Substitutions at a nanobody interface with a Luteitalea NifU family protein

The helical site on this NifU family protein, from an unclassified Luteitalea, poses a mixed chemical problem. Nonpolar side chains lie beside a tyrosine, an aspartate and several arginines, so a binder has to cover hydrophobic surface while accommodating polar groups that are costly to remove from water. All structures and outcomes described here are computed rather than measured.

The target sequence is: MPSRTAVEGVLTRVRPYLAADGGDIQLVELAGDEVRIRLVGACADCPTSHMTLHVGIERALRRLDPGLRLVQVA

The starting binder is a nanobody, numbered sequentially along the chain shown: QVQLQESGGGLVQAGGSLRLSCAASGSTSSLNEDDWDRQAPGKQRELVATIQKGGSTNYADSVKGRFTISRDNAKNTVYLQMNSLKPEDTAVYYCNASRWSRHGLYIEYWGQGTQVTVSS

In the starting model, the binder's CDR3 loop sets W100 against target V14, Y17, L53, G56 and I57, and Y106 against target T52, V55, G56 and R59. Binder E33, D35, D37 and E108 form salt bridges with target R59, R63 or both. Every substitution is in the binder. Each design is made from and compared with the reference, the best design so far, which is initially this nanobody.

Design 1, N32Q+E33N in CDR1, gives a predicted gain. Binder N32 has no steady contact, whereas the longer Q32 hydrogen bonds to target Y17. N33 still rests on target R63 but lacks the glutamate's salt bridge, and the bridge from binder E108 to target R59 also goes. The new hydrogen bond may offset these losses, although neither substitution is tested alone. This design becomes the reference.

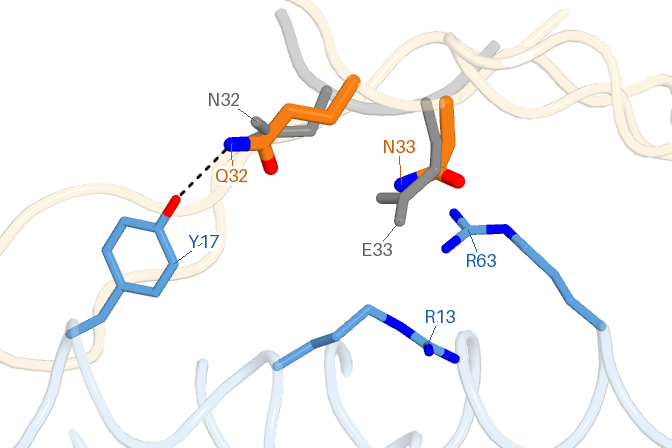
N32Q+E33N with target R13, Y17 and R63, showing old side chains in gray, new ones in orange and target residues in blue. Each close-up shows one of several predicted models, with close polar atoms joined by dashes; a bond that most other predictions lack is treated as absent in the text.

Design 2, W100F+Y106F in CDR3, outperforms the reference in silico. The pose shifts, and F100 leaves target L53, adds R13 and A60, and makes a backbone hydrogen bond to Y17. F106 gives up the tyrosine's hydrogen bonds to target T52 and R63 and lies across G56, R59, A60 and R63, with a backbone hydrogen bond to R59. Binder Q32 and N33 turn to target R13, while binder D35 loses its bridge to R59. Plain phenyl rings may fit more closely over the target's small glycine and alanine. Both substitutions are carried forward.

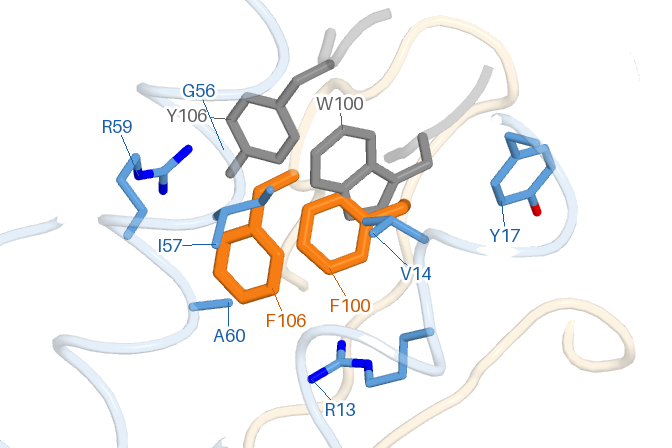
W100F+Y106F with target R13, V14, Y17, G56, I57, R59 and A60.

Design 3, F100A+F106T, is a poorer predicted binder. The nanobody adopts a different pose, in which A100 has no persistent contact and T106 only grazes target R63. These short side chains probably cannot cover the helical surface that the rings occupy. The reference is unchanged.

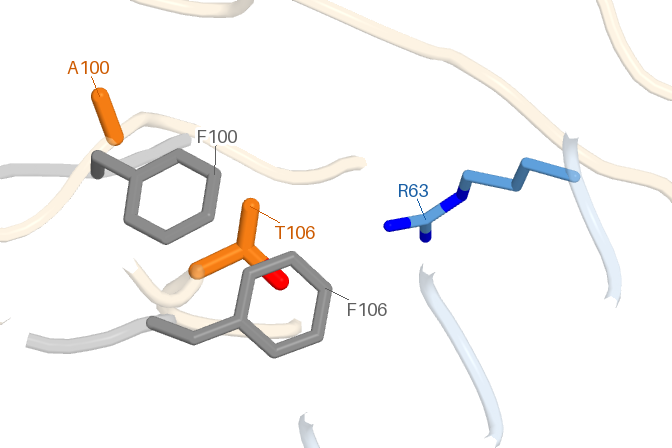
F100A+F106T near target R63, with the old binder laid onto the new pose.

For design 4, F100W+L105E, predicted affinity is lower. W100 regains target L53 but loses R13, I57 and A60, while binder position 105 only brushes target T52 before and after. The pose shifts toward the starting contacts: CDR1 leaves target R13, binder N33 returns to R63, and binder D35 and D37 pair with R59. The larger indole may drive this movement, but a cost from the added charge cannot be excluded.

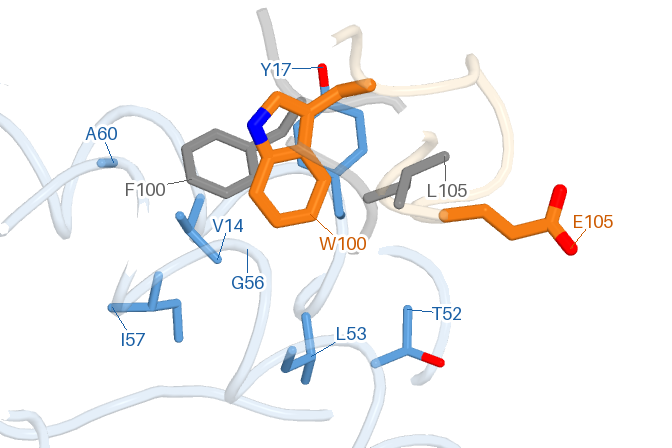
F100W+L105E with target V14, Y17, T52, L53, G56, I57 and A60.

Design 5, S101E+R102L in CDR3, is predicted to weaken binding. Position 101 stays at the fringe of target Y17, and L102 leans on that ring as the arginine does. Binder H103 gains a hydrogen bond to target D21, while binder F106 loses its backbone bond to target R59. The more negative loop may sit less well, but these contacts give no clear cause.

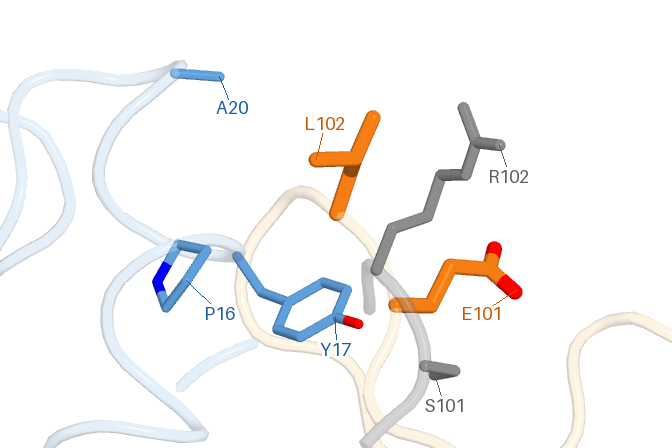
S101E+R102L with target P16, Y17 and A20.

Design 6, T50P+G104L, brings a large predicted loss. In the reference, T50 in CDR2 has no steady contact, and G104 in CDR3 lightly meets target T52, L53 and G56. The variant has no reliable pose from which to read new contacts. Proline could disturb the strand leading into CDR2, or leucine could fit poorly in the loop.

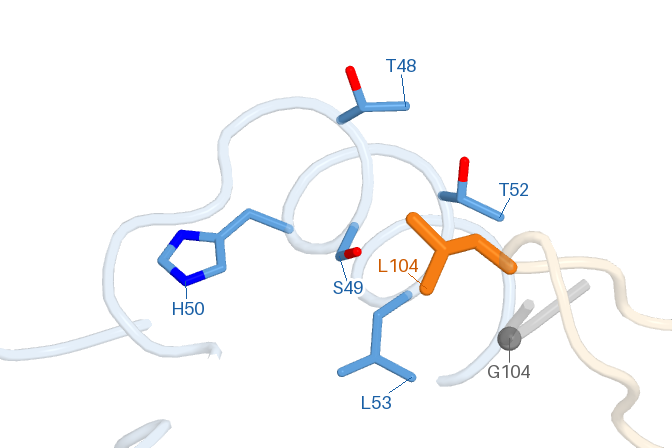
G104L laid onto the earlier design's pose, with target T48, S49, H50, T52 and L53.

Design 7, D35S+E108P, underperforms by a wide margin in silico. Binder D35 in CDR1 normally pairs with target R63, and E108 in CDR3 with R59 and R63. Neither replacement is charged, and the variant cannot be placed with confidence. Loss of charge complementarity is a plausible cause, perhaps compounded by proline's restriction of the backbone.

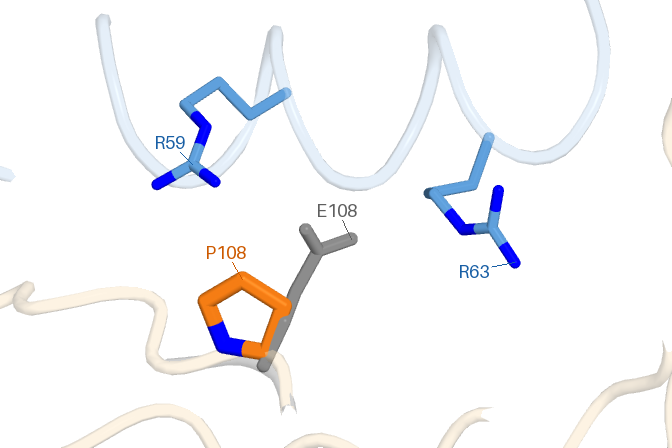
E108P laid onto the earlier design's pose, with target R59 and R63.

Design 8, S101R alone, gives a predicted loss. Arginine, like serine, scarcely reaches target Y17, yet the pose shifts. Binder Q32 and N33 leave target R13 for Y17 and R63, and binder D35 pairs with target R59. The effect seems indirect, with the side chain influencing how the loop sits.

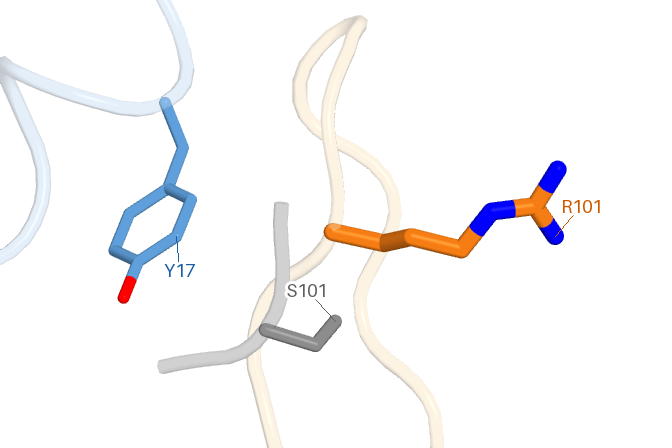
S101R with target Y17.

Design 9, S98V in CDR3, is a far poorer predicted binder. The serine hydrogen bonds to target R13, which a valine side chain cannot do, and no dependable pose emerges. This single substitution suggests that the position needs a small polar group, although the missing hydroxyl and the added branched bulk could each contribute.

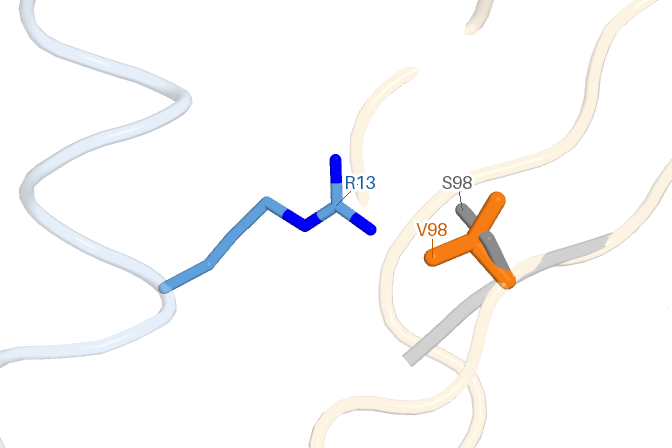
S98V laid onto the earlier design's pose, with target R13.

With design 10, R102Q+E108V, predicted affinity is much lower. In the reference, binder R102 lies against target Y17 and binder E108 bridges target R59 and R63; the variant's placement is uncertain. A large predicted loss now accompanies removal of this acid without any proline, which points toward its charge, though R102Q may share the responsibility.

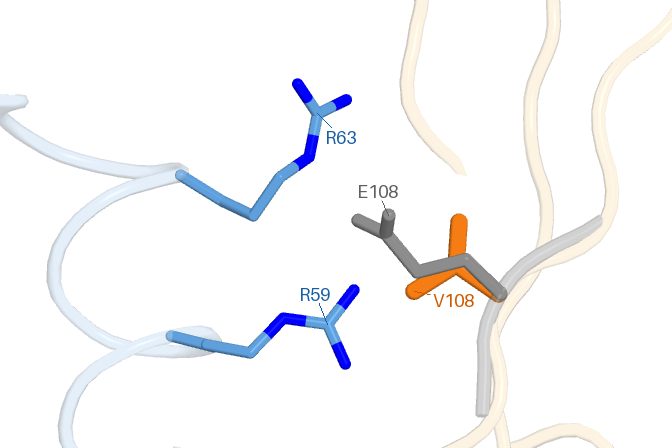
E108V laid onto the earlier design's pose, with target R59 and R63.

Design 11, T50P+S101T, is predicted to weaken binding greatly. Neither original residue makes substantial contact, and the variant yields no trustworthy pose, so contacts do not explain the result. The proline shared with design 6 is a reasonable suspect, because it removes a backbone hydrogen bond donor and generally suits beta strands poorly.

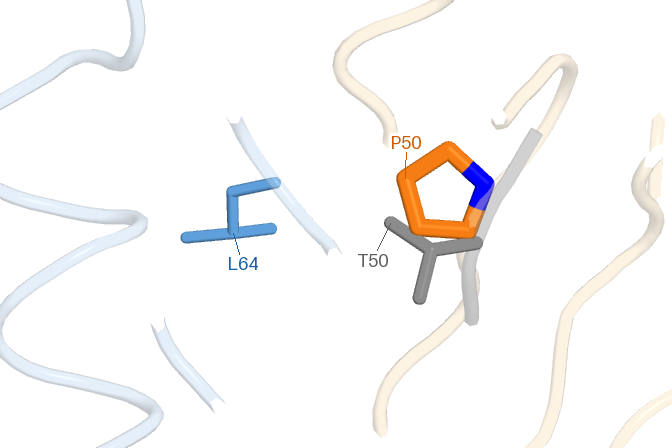
T50P laid onto the earlier design's pose, with target L64.

Design 12, S101Y+R102K, underperforms in silico. Y101 gains no real contact, and K102 keeps the positive charge but loses most of the packing against target Y17. Arginine's flat guanidinium group may suit that ring better. However, CDR1 leaves target R13 just as it does with S101R alone, so bulk at position 101 could also account for the shift. Design 2 remains the reference.

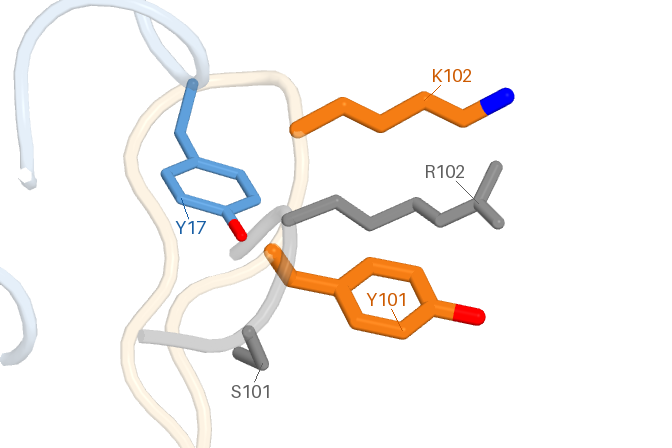
S101Y+R102K with target Y17.

Design 13, L31I+S101T, is a better predicted binder. Position 31 in CDR1 has no steady contact with either side chain, and T101 remains marginal to target Y17. Binder F100 stops packing against Y17 but keeps its backbone hydrogen bond there. The contacts do not account for the gain, which might reflect loop conformation. Both substitutions enter the reference, and the tolerance of threonine here adds to the suspicion of T50P in design 11.

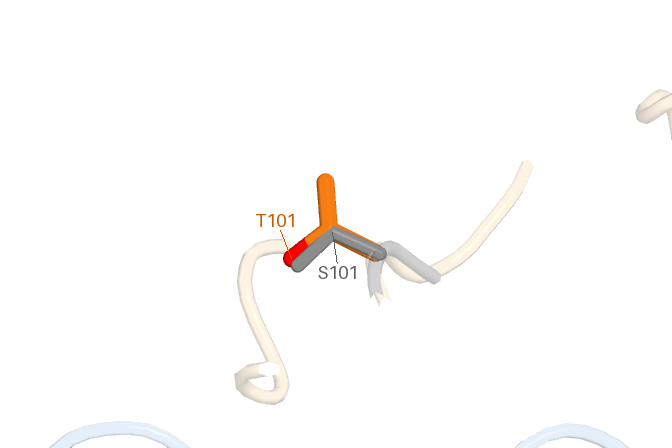
S101T, with no target residue close enough to be drawn.

Design 14, F100L+E108M, produces a large predicted loss. In the current reference, F100 covers target V10, R13, V14, G56, I57 and A60, and E108 pairs with R59 and R63. Leucine is hydrophobic but lacks a flat face, and methionine is long but uncharged. With no reliable pose for the variant, either change or both could be responsible.

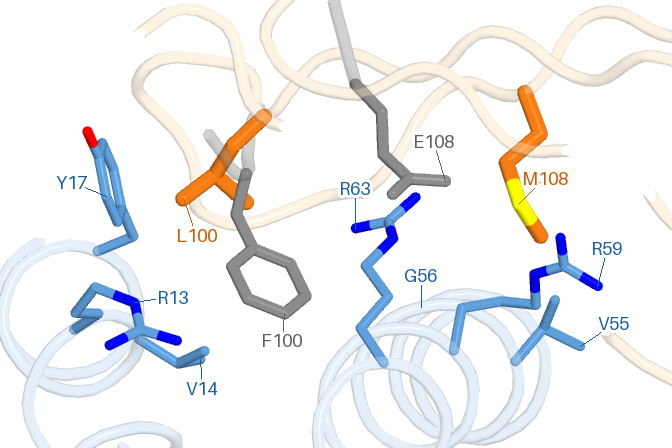
F100L+E108M with target R13, V14, Y17, V55, G56, R59 and R63.

Design 15, G104Y, is predicted to strengthen binding. Where glycine only skims the surface, tyrosine nestles against target Y17, L18, S49, T52 and L53 and hydrogen bonds to D21. Binder F100 also recovers its packing against target Y17. The gain belongs to this substitution, probably because the ring fills unused space and presents its hydroxyl to a carboxylate. This design becomes the reference.

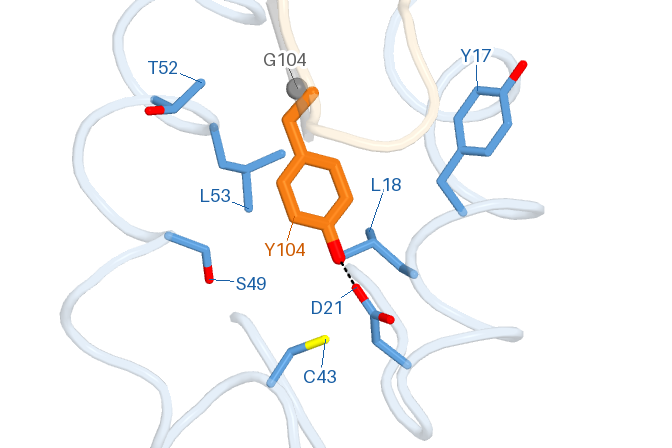
G104Y with target Y17, L18, D21, C43, S49, T52 and L53.

Design 16, R102F+F106D, is a much poorer predicted binder. It replaces both the arginine on target Y17 and the ring spanning target G56, R59, A60 and R63, and its pose is unresolved. Despite the nearby arginines, a short carboxylate probably cannot stand in for that broad nonpolar contact. The share due to R102F is unknown.

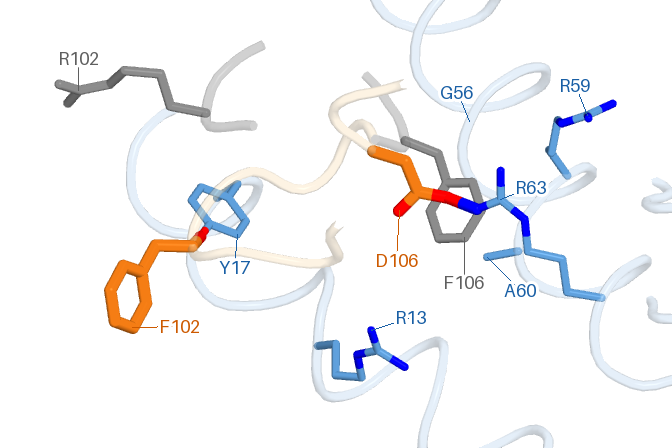
R102F+F106D with target R13, Y17, G56, R59, A60 and R63.

For design 17, Y104Q, predicted affinity is far lower. Glutamine only grazes target T52, reproducing neither the ring's packing nor its hydrogen bond to D21. Binder Q32 moves from target R13 to Y17, and binder S98 loses its bond to R13. Hydrogen bonding capacity on a flexible side chain appears insufficient here.

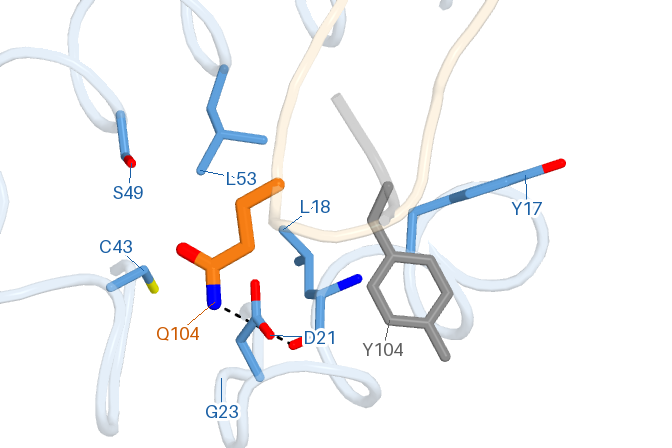
Y104Q near target Y17, L18, D21, S49 and L53, with the old binder laid onto the new pose.

Design 18, T101G+Y104F, strongly underperforms in silico. F104 still touches target L18, D21, S49 and L53, reaches G23, A42 and C43, and makes a backbone hydrogen bond to T52. It loses the hydrogen bond to D21 and the contact with Y17, and CDR1 leaves target R13 as the pose shifts. The tyrosine hydroxyl may hold the ring in place, although glycine at 101 could also loosen the loop.

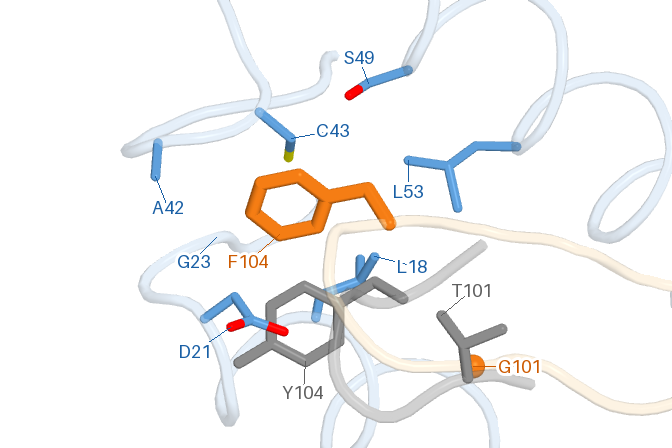
T101G+Y104F near target L18, D21, G23, A42, C43, S49 and L53, with the old binder laid onto the new pose.

Design 19, F100W+Y104W, gives a large predicted loss. W104 hydrogen bonds to the backbone of target L18 instead of to D21, and leaves Y17 and T52 for A42 and C43. W100 loses target R13 and A60. As in design 4, CDR1 releases R13 and binder D35 and D37 pair with target R59. The larger rings seem to displace the binder, though their separate effects are unknown.

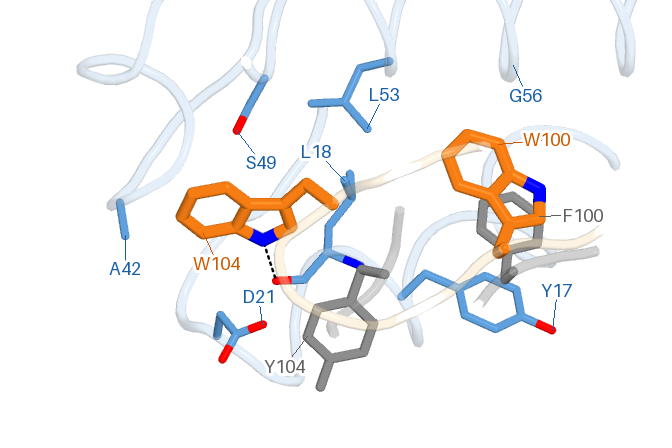
F100W+Y104W near target Y17, L18, D21, A42, S49, L53 and G56, with the old binder laid onto the new pose.

Design 15 is the best overall, a far better predicted binder than the start, with a confidently modelled interface. It carries L31I+N32Q+E33N+W100F+S101T+G104Y+Y106F, and its sequence is: QVQLQESGGGLVQAGGSLRLSCAASGSTSSIQNDDWDRQAPGKQRELVATIQKGGSTNYADSVKGRFTISRDNAKNTVYLQMNSLKPEDTAVYYCNASRFTRHYLFIEYWGQGTQVTVSS

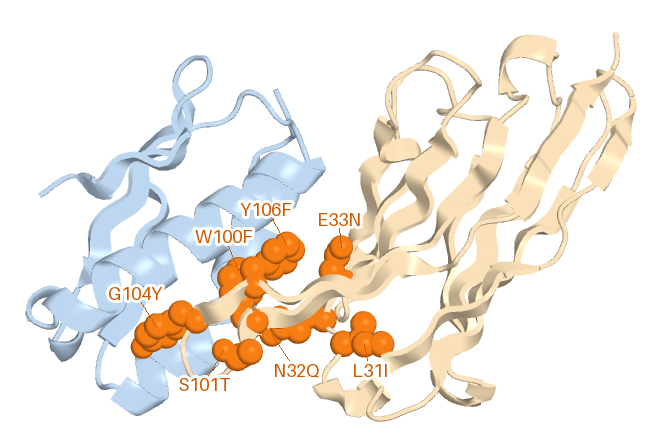
The final complex, with the target pale blue, the binder pale orange and side chains that differ from the start as orange spheres.

The predictions favor an aromatic CDR3 core at binder positions 100, 104 and 106. Phenylalanine at 100 covers the target surface around V14, Y17 and I57, and phenylalanine at 106 lies over target G56, A60 and the adjoining arginines, although the evidence for both comes from paired substitutions. Tyrosine at 104 is supported by single substitutions and combines packing near target L18 and L53 with a hydrogen bond to D21.

Around this core, the predictions favor polar partners for the target's arginines. Binder D35, D37 and E108 supply acids for target R63, with E108 also reaching R59, while binder Q32, N33 and the small S98 engage target R13. Serine or threonine is preferred at binder 101, and arginine at 102 against target Y17. The models argue against valine at 98, arginine at 101 and glutamine at 104. Less directly, they disfavor proline at 50, loss of the acid at 108, nonaromatic residues at 100 or 106, phenylalanine at 104, and tryptophan at 100 or 104.